The starting design is an antibody Fv that sits against a largely helical target, a flagellar basal-body/hook protein C-terminal domain-containing protein from Planctomycetaceae. All structures are models, and each binding outcome is predicted from them, not measured.

Target sequence: MAISSVTSAMNTALYSIDRTSQRVAEIAENVSYGIESETGESSPLIDSGIAELPLLKHQIAANVKVFETAESLFNTLLSQRRR

Starting design: VH: QVQLVQSGAEVKKPGASVKVSCKASGYTFILGPMNWVRQATGQGLEWMGWMMPLSGNTGYAQKFQGRVTMTRNTSISTAYMELSSLRSEDTAVYYCARSPPFSEDSLGLRPEVWGQGTTVTVSS VL: QSVLTQPPSVSAAPGQKVTISCSGSSSNIGDYDVYWYQQLPGTAPKLLIYSNNNRASGIPDRFSGSKSGTSATLGITGLQTGDEADYYCGTLDDSLGITAVFGGGTKLTVL

A model of the two together, with the target as the first chain:
Amino acid sequence: MAISSVTSAMNTALYSIDRTSQRVAEIAENVSYGIESETGESSPLIDSGIAELPLLKHQIAANVKVFETAESLFNTLLSQRRR
Amino acid sequence: QVQLVQSGAEVKKPGASVKVSCKASGYTFILGPMNWVRQATGQGLEWMGWMMPLSGNTGYAQKFQGRVTMTRNTSISTAYMELSSLRSEDTAVYYCARSPPFSEDSLGLRPEVWGQGTTVTVSS
Amino acid sequence: QSVLTQPPSVSAAPGQKVTISCSGSSSNIGDYDVYWYQQLPGTAPKLLIYSNNNRASGIPDRFSGSKSGTSATLGITGLQTGDEADYYCGTLDDSLGITAVFGGGTKLTVL
Repeated sequence: MAISSVTSAMNTALYSIDRTSQRVAEIAENVSYGIESETGESSPLIDSGIAELPLLKHQIAANVKVFETAESLFNTLLSQRRR
Repeated sequence: QVQLVQSGAEVKKPGASVKVSCKASGYTFILGPMNWVRQATGQGLEWMGWMMPLSGNTGYAQKFQGRVTMTRNTSISTAYMELSSLRSEDTAVYYCARSPPFSEDSLGLRPEVWGQGTTVTVSS
Repeated sequence: QSVLTQPPSVSAAPGQKVTISCSGSSSNIGDYDVYWYQQLPGTAPKLLIYSNNNRASGIPDRFSGSKSGTSATLGITGLQTGDEADYYCGTLDDSLGITAVFGGGTKLTVL
């Protein structure tokens, strides 16, 4: 049934967005802490986290699109079901 | 622990609008639709609609189409329900209730965790 | 004006058994899983049964659910005075697009 594939895609996209957003929040917290402690030079872990951000942003945007596409199909399939 | 905390009781005059808030904690807000259900005093449960936190898309029960708006602010994990053109018949306790992530058996419409309820009284 | 029909009230003595029916149609109970909720006086509803016959976490085994055709049944055995509450069935309905629907509720009195 096409609905089960669509709901699975919706769940997978939501899980990925959740995990990726948690990683972004972790990086942001680490950067904020490093700025408050300012020693004049960034740590390698802060620099590595900042370098990850463009990929994480792309992954979130891609999964939001996957979710929205699946949601649109879900709503279309549901609106066509009549008994 | 998963929790839904709703805004306080409201008293409104006919023709006004009410907006009830529902703050989620203890889980990731986007991981399932939020439902709104109302219950007039001494009456049964009446499903009003659902809202998808990630997209903001909604589905409303026919009875409320045109009078209800369900929204959210994901940055503060809060869902909102606004009901306009209030009448005395709208006097009820209004609940938010989250469903688990989508599954074949519920399609996101199996309320699992309920807020404490918000009493809305519409009187002149 | 519930899509799902429940008796308005049922009663029985402590220790006995009751059943609460929920009648629907092919557009709801016939195709979709049934859920049951308990609402104690002055409280929000609590999930009892999901997927027709599975008890929610923490629900004692004297609560049971079943579904046959377009009807569903909640069974409660060993009745206790603390079981006095309103009971609601719920499911999906696809007659005008997918929506959630509830029964009108059944008030259980333990005499």

Numbering is sequential along each chain. Antibody residues are marked heavy or light, and all others belong to the target. In CDR-H1, heavy T28 hydrogen-bonds to D18, while heavy I30 and heavy L31 together cover L14, I17 and D18. CDR-H2 meets L14, I17, F67 and F74 and hydrogen-bonds to E71. CDR-H3 reaches S4, T7, M10, N11 and F74. Light I98 rests on L78, and light D31 pairs with R83.

With heavy I30F/L54F applied, predicted binding is enhanced. Heavy F30 spans L14, I17 and D18, where isoleucine reaches only I17, and heavy F54 adds V64 to the leucine's contacts with L14, I17 and F67. The rings probably cover this hydrophobic patch more fully, though their separate contributions are unknown. This mutant becomes the parent, the best design so far, on which further mutations are made.

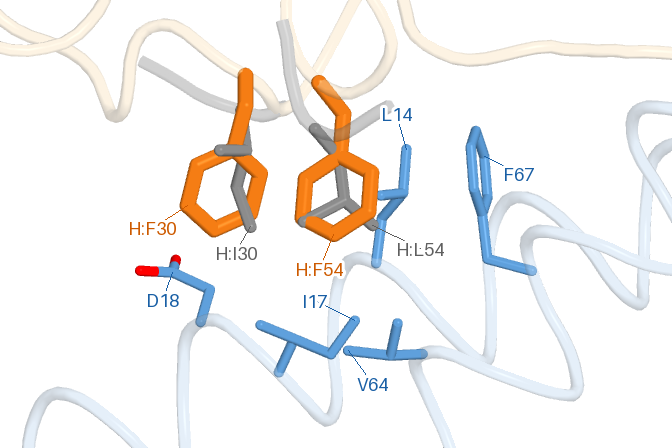
Heavy I30F/L54F with target L14, I17, D18, V64 and F67; old side chains are gray, new ones orange and target residues blue. Throughout, dashed lines are the polar contacts of just the one model drawn; the description keeps to bonds found in a majority of the models.

Against the parent, heavy L31R/F102L is predicted to be far worse. Heavy L31 lies against L14, Y15 and D18, and heavy F102 against T7, M10, N11 and F74, with a backbone hydrogen bond to N11. The mutant cannot be placed reliably, so its contacts are unknown.

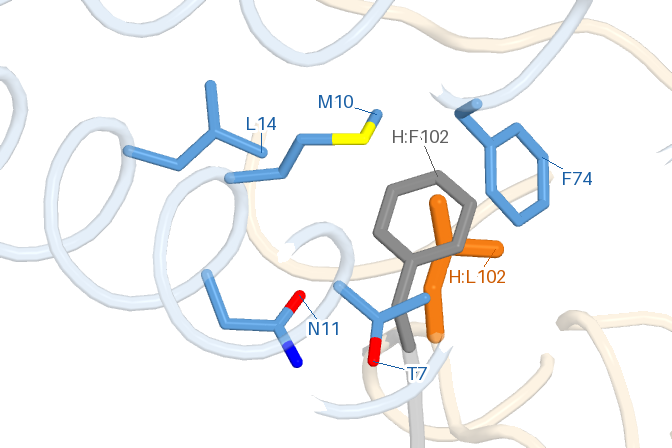
Heavy F102L with target T7, M10, N11, L14 and F74.

With heavy T28R/light S26G, the antibody is expected to bind less tightly. Arginine trades the threonine's hydrogen bond to D18 for a salt bridge, and the backbone hydrogen bond from light S26 to R82 disappears. Either change could be responsible.

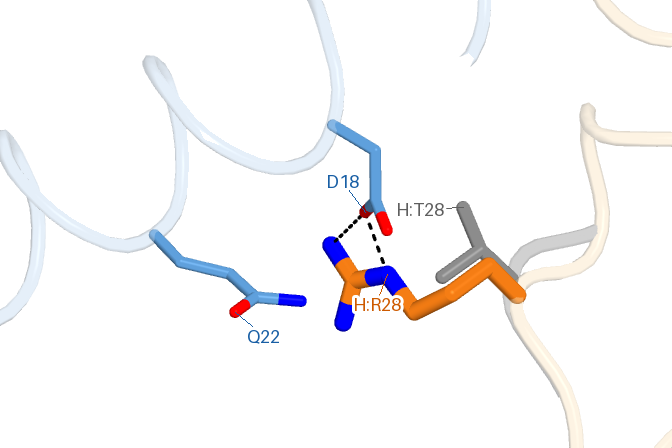
Heavy T28R beside target D18 and Q22.

Applying heavy T28N/light S26L greatly reduces modeled binding. Asparagine preserves the hydrogen bond to D18, but the light-chain bond to R82 is lost, and heavy F30 comes away from L14, I17 and D18. Disturbing that neighboring ring may explain the size of the loss.

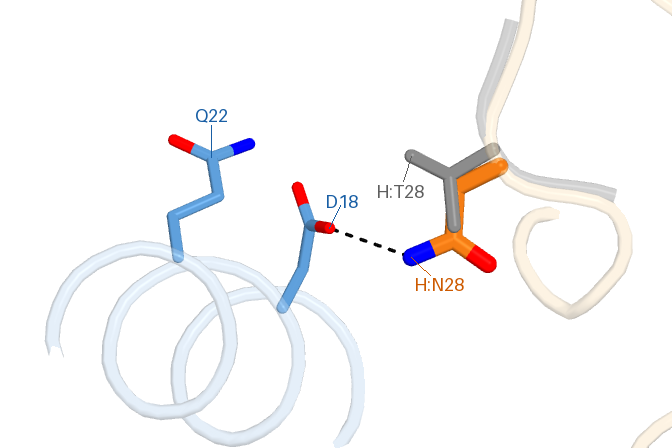
Heavy T28N beside target D18 and Q22.

Compared with the parent, heavy M52I is predicted to be better, and it is carried forward. Methionine rests on F67, whereas isoleucine only grazes F67 and E71. These contacts do not explain the gain.

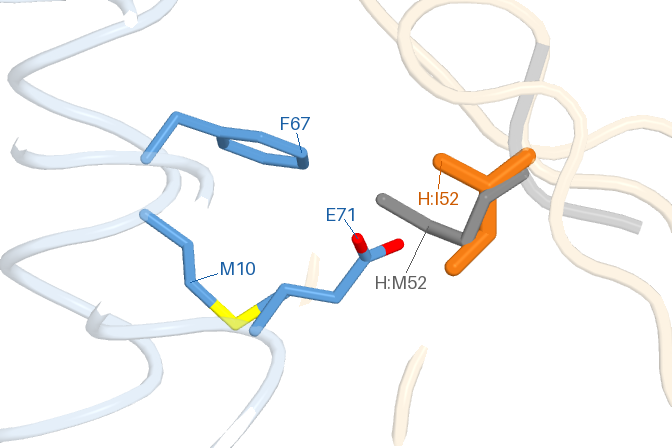
Heavy M52I with target M10, F67 and E71.

With heavy L31R/light I98M, much weaker binding is expected. Arginine keeps only a faint touch on L14 from the leucine's patch, and heavy F30 disengages. The likely damage is there, since methionine retains L78 and adds R81, which also gains a hydrogen bond to light Y32.

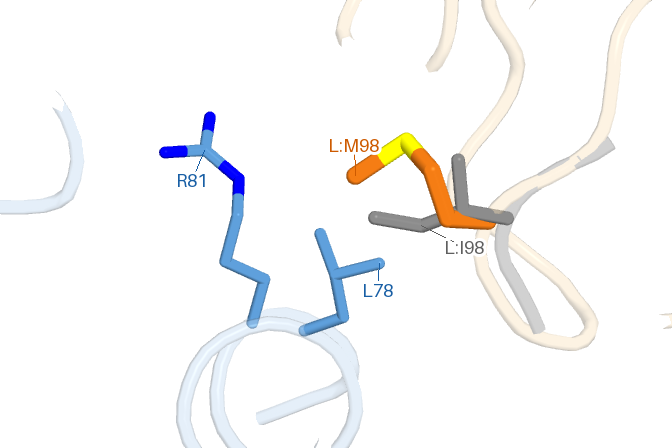
Light I98M beside target L78 and R81.

When heavy L31R/F102L is applied to the parent carrying heavy I52, predicted binding again falls sharply. The mutations replace the leucine over L14, Y15 and D18 and the ring over T7, M10, N11 and F74. No dependable arrangement emerges to show what takes their place.

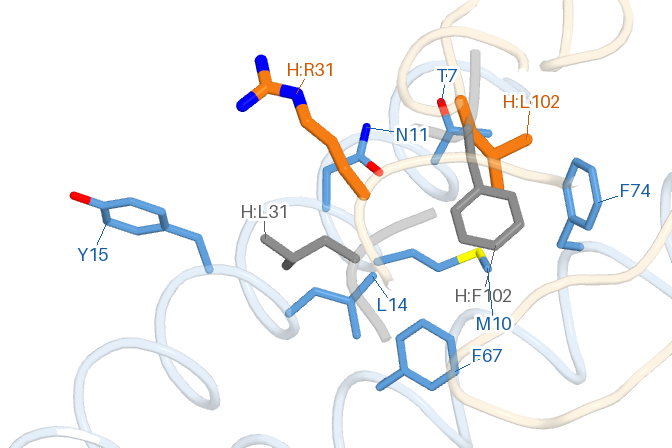
Heavy L31R/F102L with target T7, M10, N11, L14, Y15, F67 and F74.

Heavy L31R alone is computed to be far worse than the parent. Arginine merely brushes L14 and D18, contact with Y15 is gone, and heavy F30 loses its hold. This mutation is thus enough to disrupt CDR-H1 packing in this parent, perhaps because leucine helps seat the adjacent ring.

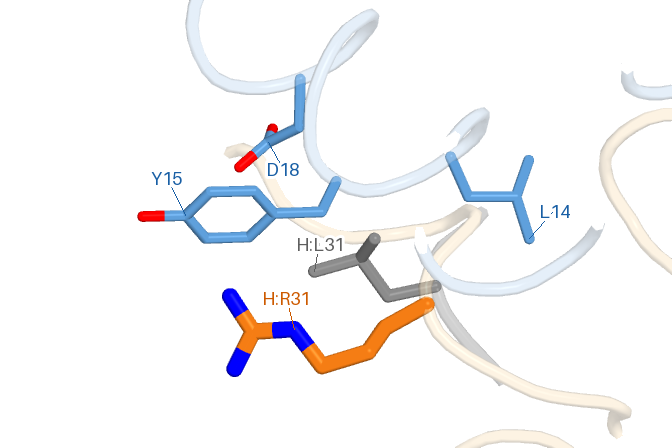
Heavy L31R with target L14, Y15 and D18.

With heavy T28K/light I98D, the antibody is expected to bind much less tightly. Lysine touches D18 without the threonine's hydrogen bond. Aspartate gives up L78 for a salt bridge to R82, and light Y32 gains a hydrogen bond to R81. The new polar contacts apparently cannot repay those lost.

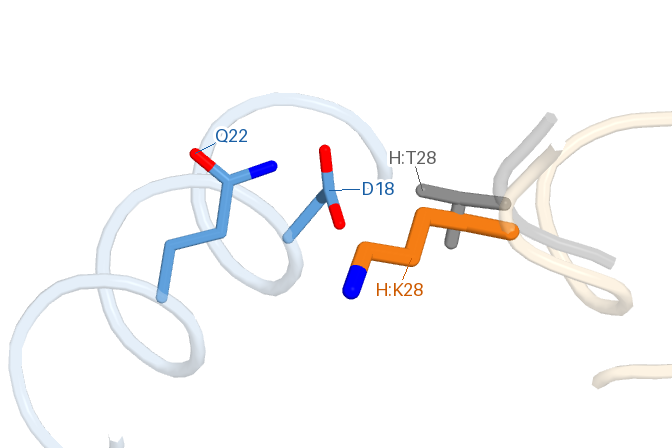
Heavy T28K beside target D18 and Q22.

With light I98M applied alone, predicted binding is about maintained, and the parent stays. Methionine keeps L78 and, along with light Y32, gains contact with R81, but heavy L107 leaves L78. These changes may cancel, which supports heavy L31R as the cause of the earlier loss with heavy L31R/light I98M.

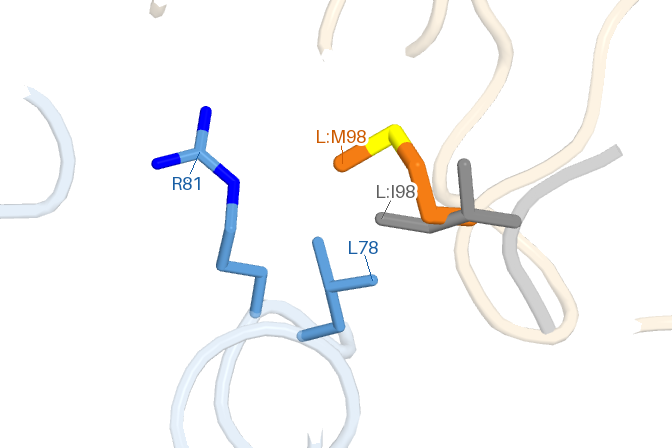
Light I98M with target L78 and R81.

Relative to the parent, heavy T28R/E104Y is predicted to be far worse. A salt bridge again replaces the hydrogen bond to D18, while tyrosine keeps the glutamate's contact with S4 but not I3. Such modest changes do not readily explain so large a drop.

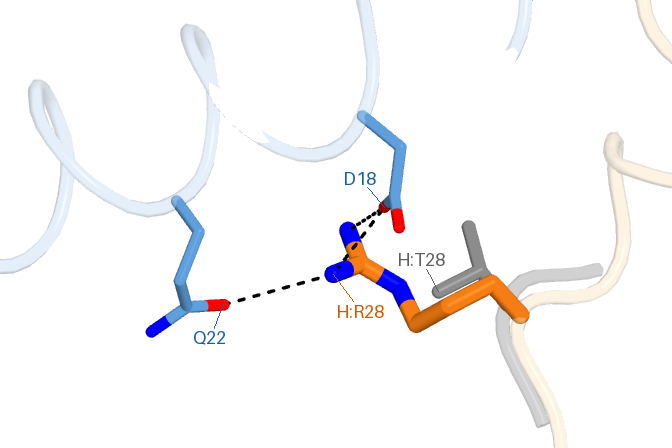
Heavy T28R with target D18 and Q22.

With heavy L31G/N57S, binding is expected to be much weaker. Glycine has no side chain to cover L14, Y15 and D18, and heavy F30 detaches as well. That probably outweighs both the serine's hydrogen bond to E71, which replaces the asparagine's packing there, and a firmer contact between heavy I52 and F67.

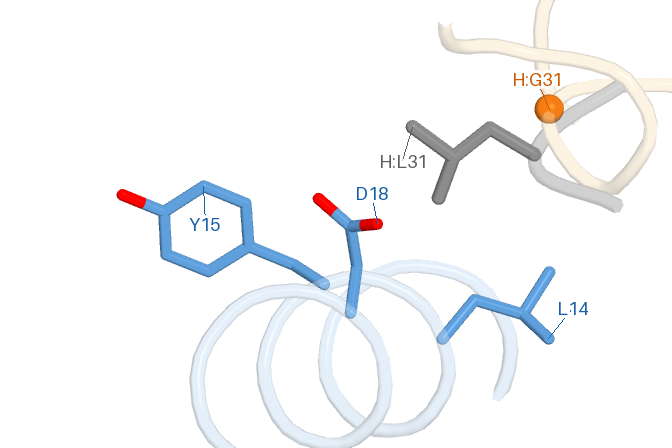
Heavy L31G with target L14, Y15 and D18.

Applying heavy T28R/F30L reduces modeled binding. Arginine pairs with D18 and reaches Q22, but the threonine's hydrogen bond is gone. Leucine only skims L14 where phenylalanine covers L14, I17 and D18, consistent with this patch preferring a broad ring.

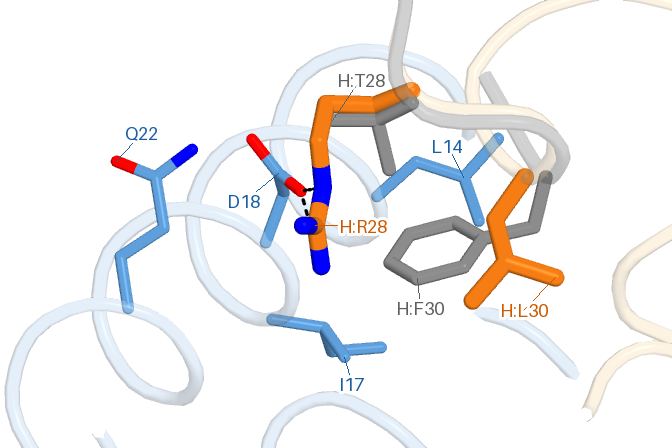
Heavy T28R/F30L with target L14, I17, D18 and Q22.

Against the parent, heavy T28A/N57T is computed to be worse. Alanine cannot make the side-chain hydrogen bond to D18 and scarcely reaches it, while heavy T57 exchanges packing against E71 for a hydrogen bond. The loss at D18 is a plausible cause, but it is not isolated.

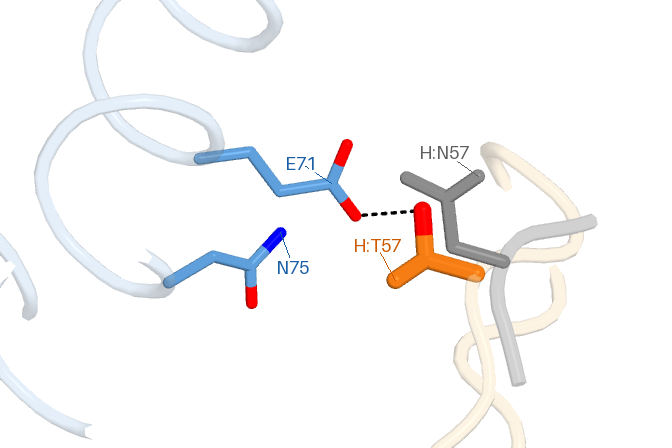
Heavy N57T beside target E71 and N75.

With heavy E104Y/light G97W, the antibody is expected to bind less tightly. Tyrosine meets I3 and S4 as glutamate does, and tryptophan just brushes R82 from a position with no lasting contact before. The extra bulk adds little interface, and the contacts leave the decline unexplained.

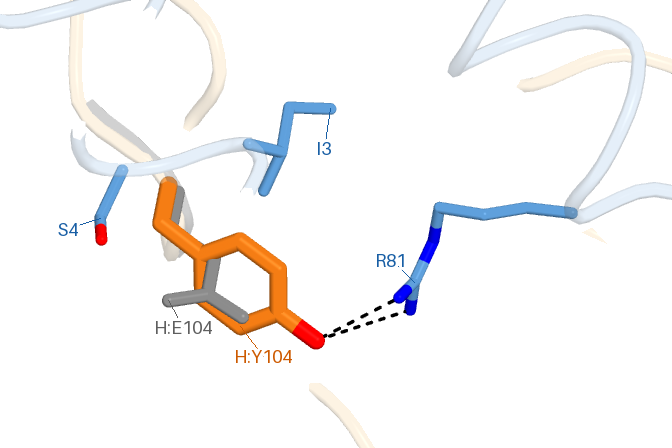
Heavy E104Y with target I3, S4 and R81.

With heavy L31R/G32L applied, predicted binding is enhanced, and both mutations enter the parent. Arginine gives up the leucine's contact with L14 but lies along Y15 and D18, forming a salt bridge to D18 while heavy F30 stays seated. Since heavy L31R alone is far worse in the same parent, heavy G32L makes the difference. Neither glycine nor leucine there holds the target, so the leucine may act by shaping the loop to accommodate arginine.

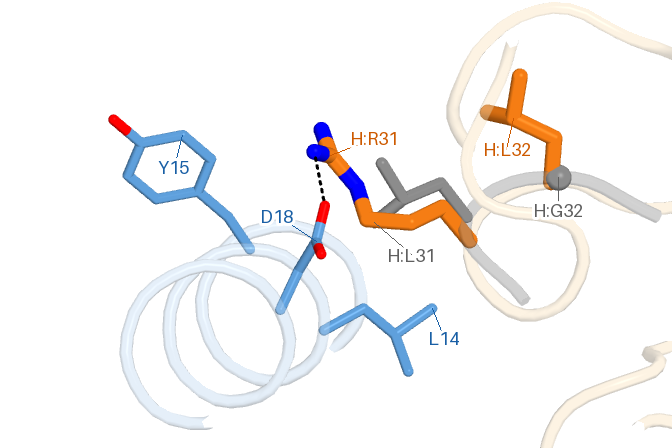
Heavy L31R/G32L with target L14, Y15 and D18.

Heavy F102Y/light Y32T is predicted to be roughly equivalent to the new parent and is not kept. Tyrosine at heavy 102 loses F74 but preserves T7, M10 and the backbone bond to N11, suggesting that either ring serves. Light 32 still only grazes R81. Heavy N57 shifts its hydrogen bond from N75 to E71, and heavy I52 gains F67.

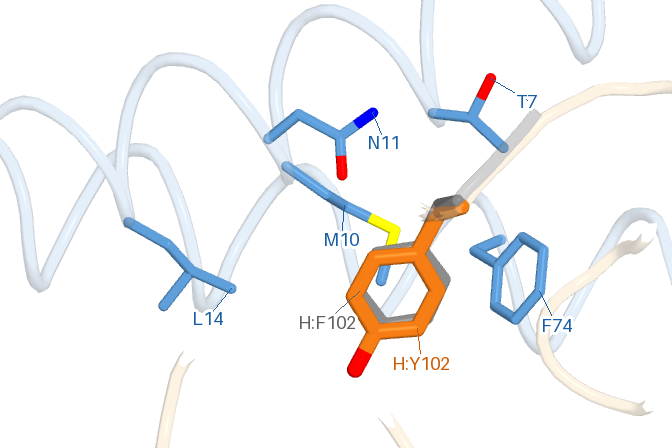
Heavy F102Y with target T7, M10, N11, L14 and F74.

With heavy S55D/light I98M, the antibody is expected to bind about as tightly, so the parent stands. Aspartate replaces the serine's hydrogen bond to E71 with a nearby like charge, and methionine holds R81 but not L78. Heavy I52 and heavy N57 stop packing against E71, while the latter redirects its hydrogen bond from N75 to E71, possibly offsetting the repulsion.

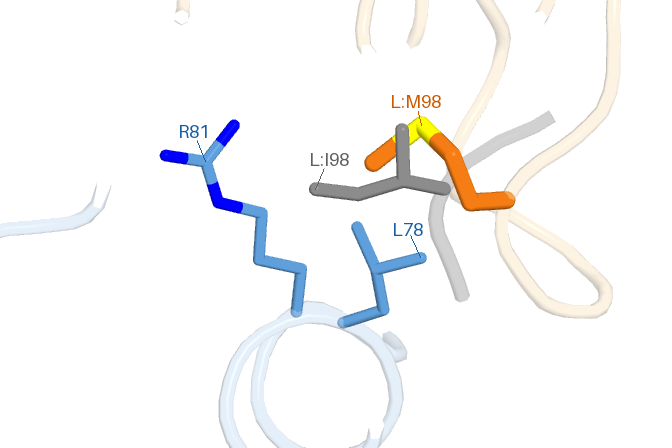
Light I98M near target L78 and R81.

The best design overall carries heavy I30F/L31R/G32L/M52I/L54F and an unchanged light chain. It is predicted to bind far better than the start, with a confidently modeled interface.

Final design: VH: QVQLVQSGAEVKKPGASVKVSCKASGYTFFRLPMNWVRQATGQGLEWMGWMIPFSGNTGYAQKFQGRVTMTRNTSISTAYMELSSLRSEDTAVYYCARSPPFSEDSLGLRPEVWGQGTTVTVSS VL: QSVLTQPPSVSAAPGQKVTISCSGSSSNIGDYDVYWYQQLPGTAPKLLIYSNNNRASGIPDRFSGSKSGTSATLGITGLQTGDEADYYCGTLDDSLGITAVFGGGTKLTVL

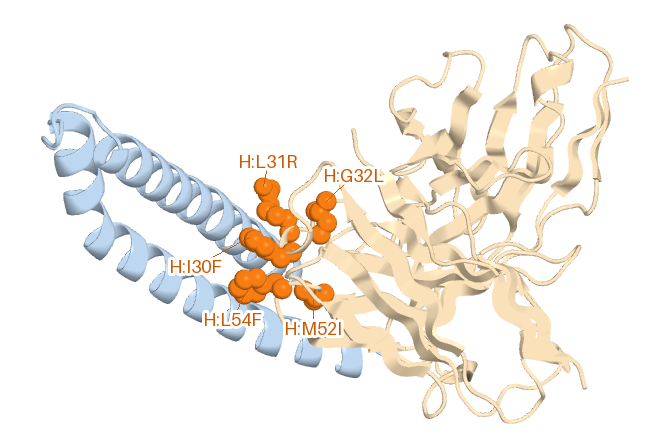
The final complex, with the target pale blue, the antibody pale orange and side chains that differ from the start as orange spheres.

The predictions favor aromatic cover of the target's hydrophobic surface: phenylalanines at heavy 30 and 54 around L14, I17 and F67, and phenylalanine or tyrosine at heavy 102 over T7, M10 and N11. Isoleucine is preferred to methionine at heavy 52. Heavy W50 and heavy L107, never varied, meet F74, and light 98 accepts isoleucine or methionine near L78 and R81. Heavy 55 and 57 supply polar contacts around E71 and N75, with some apparent latitude.

At D18, the favored arrangement is a hydrogen-bonding threonine at heavy 28 and an arginine at heavy 31 accompanied by leucine at heavy 32. While heavy 32 is glycine, leucine is the best residue tried at heavy 31. The predictions disfavor changes that unseat heavy F30. They also disfavor every mutant that replaces heavy T28 or puts tyrosine at heavy 104, although those changes are only seen alongside others. An added salt bridge is favored here only where the neighboring packing and hydrogen bonds survive.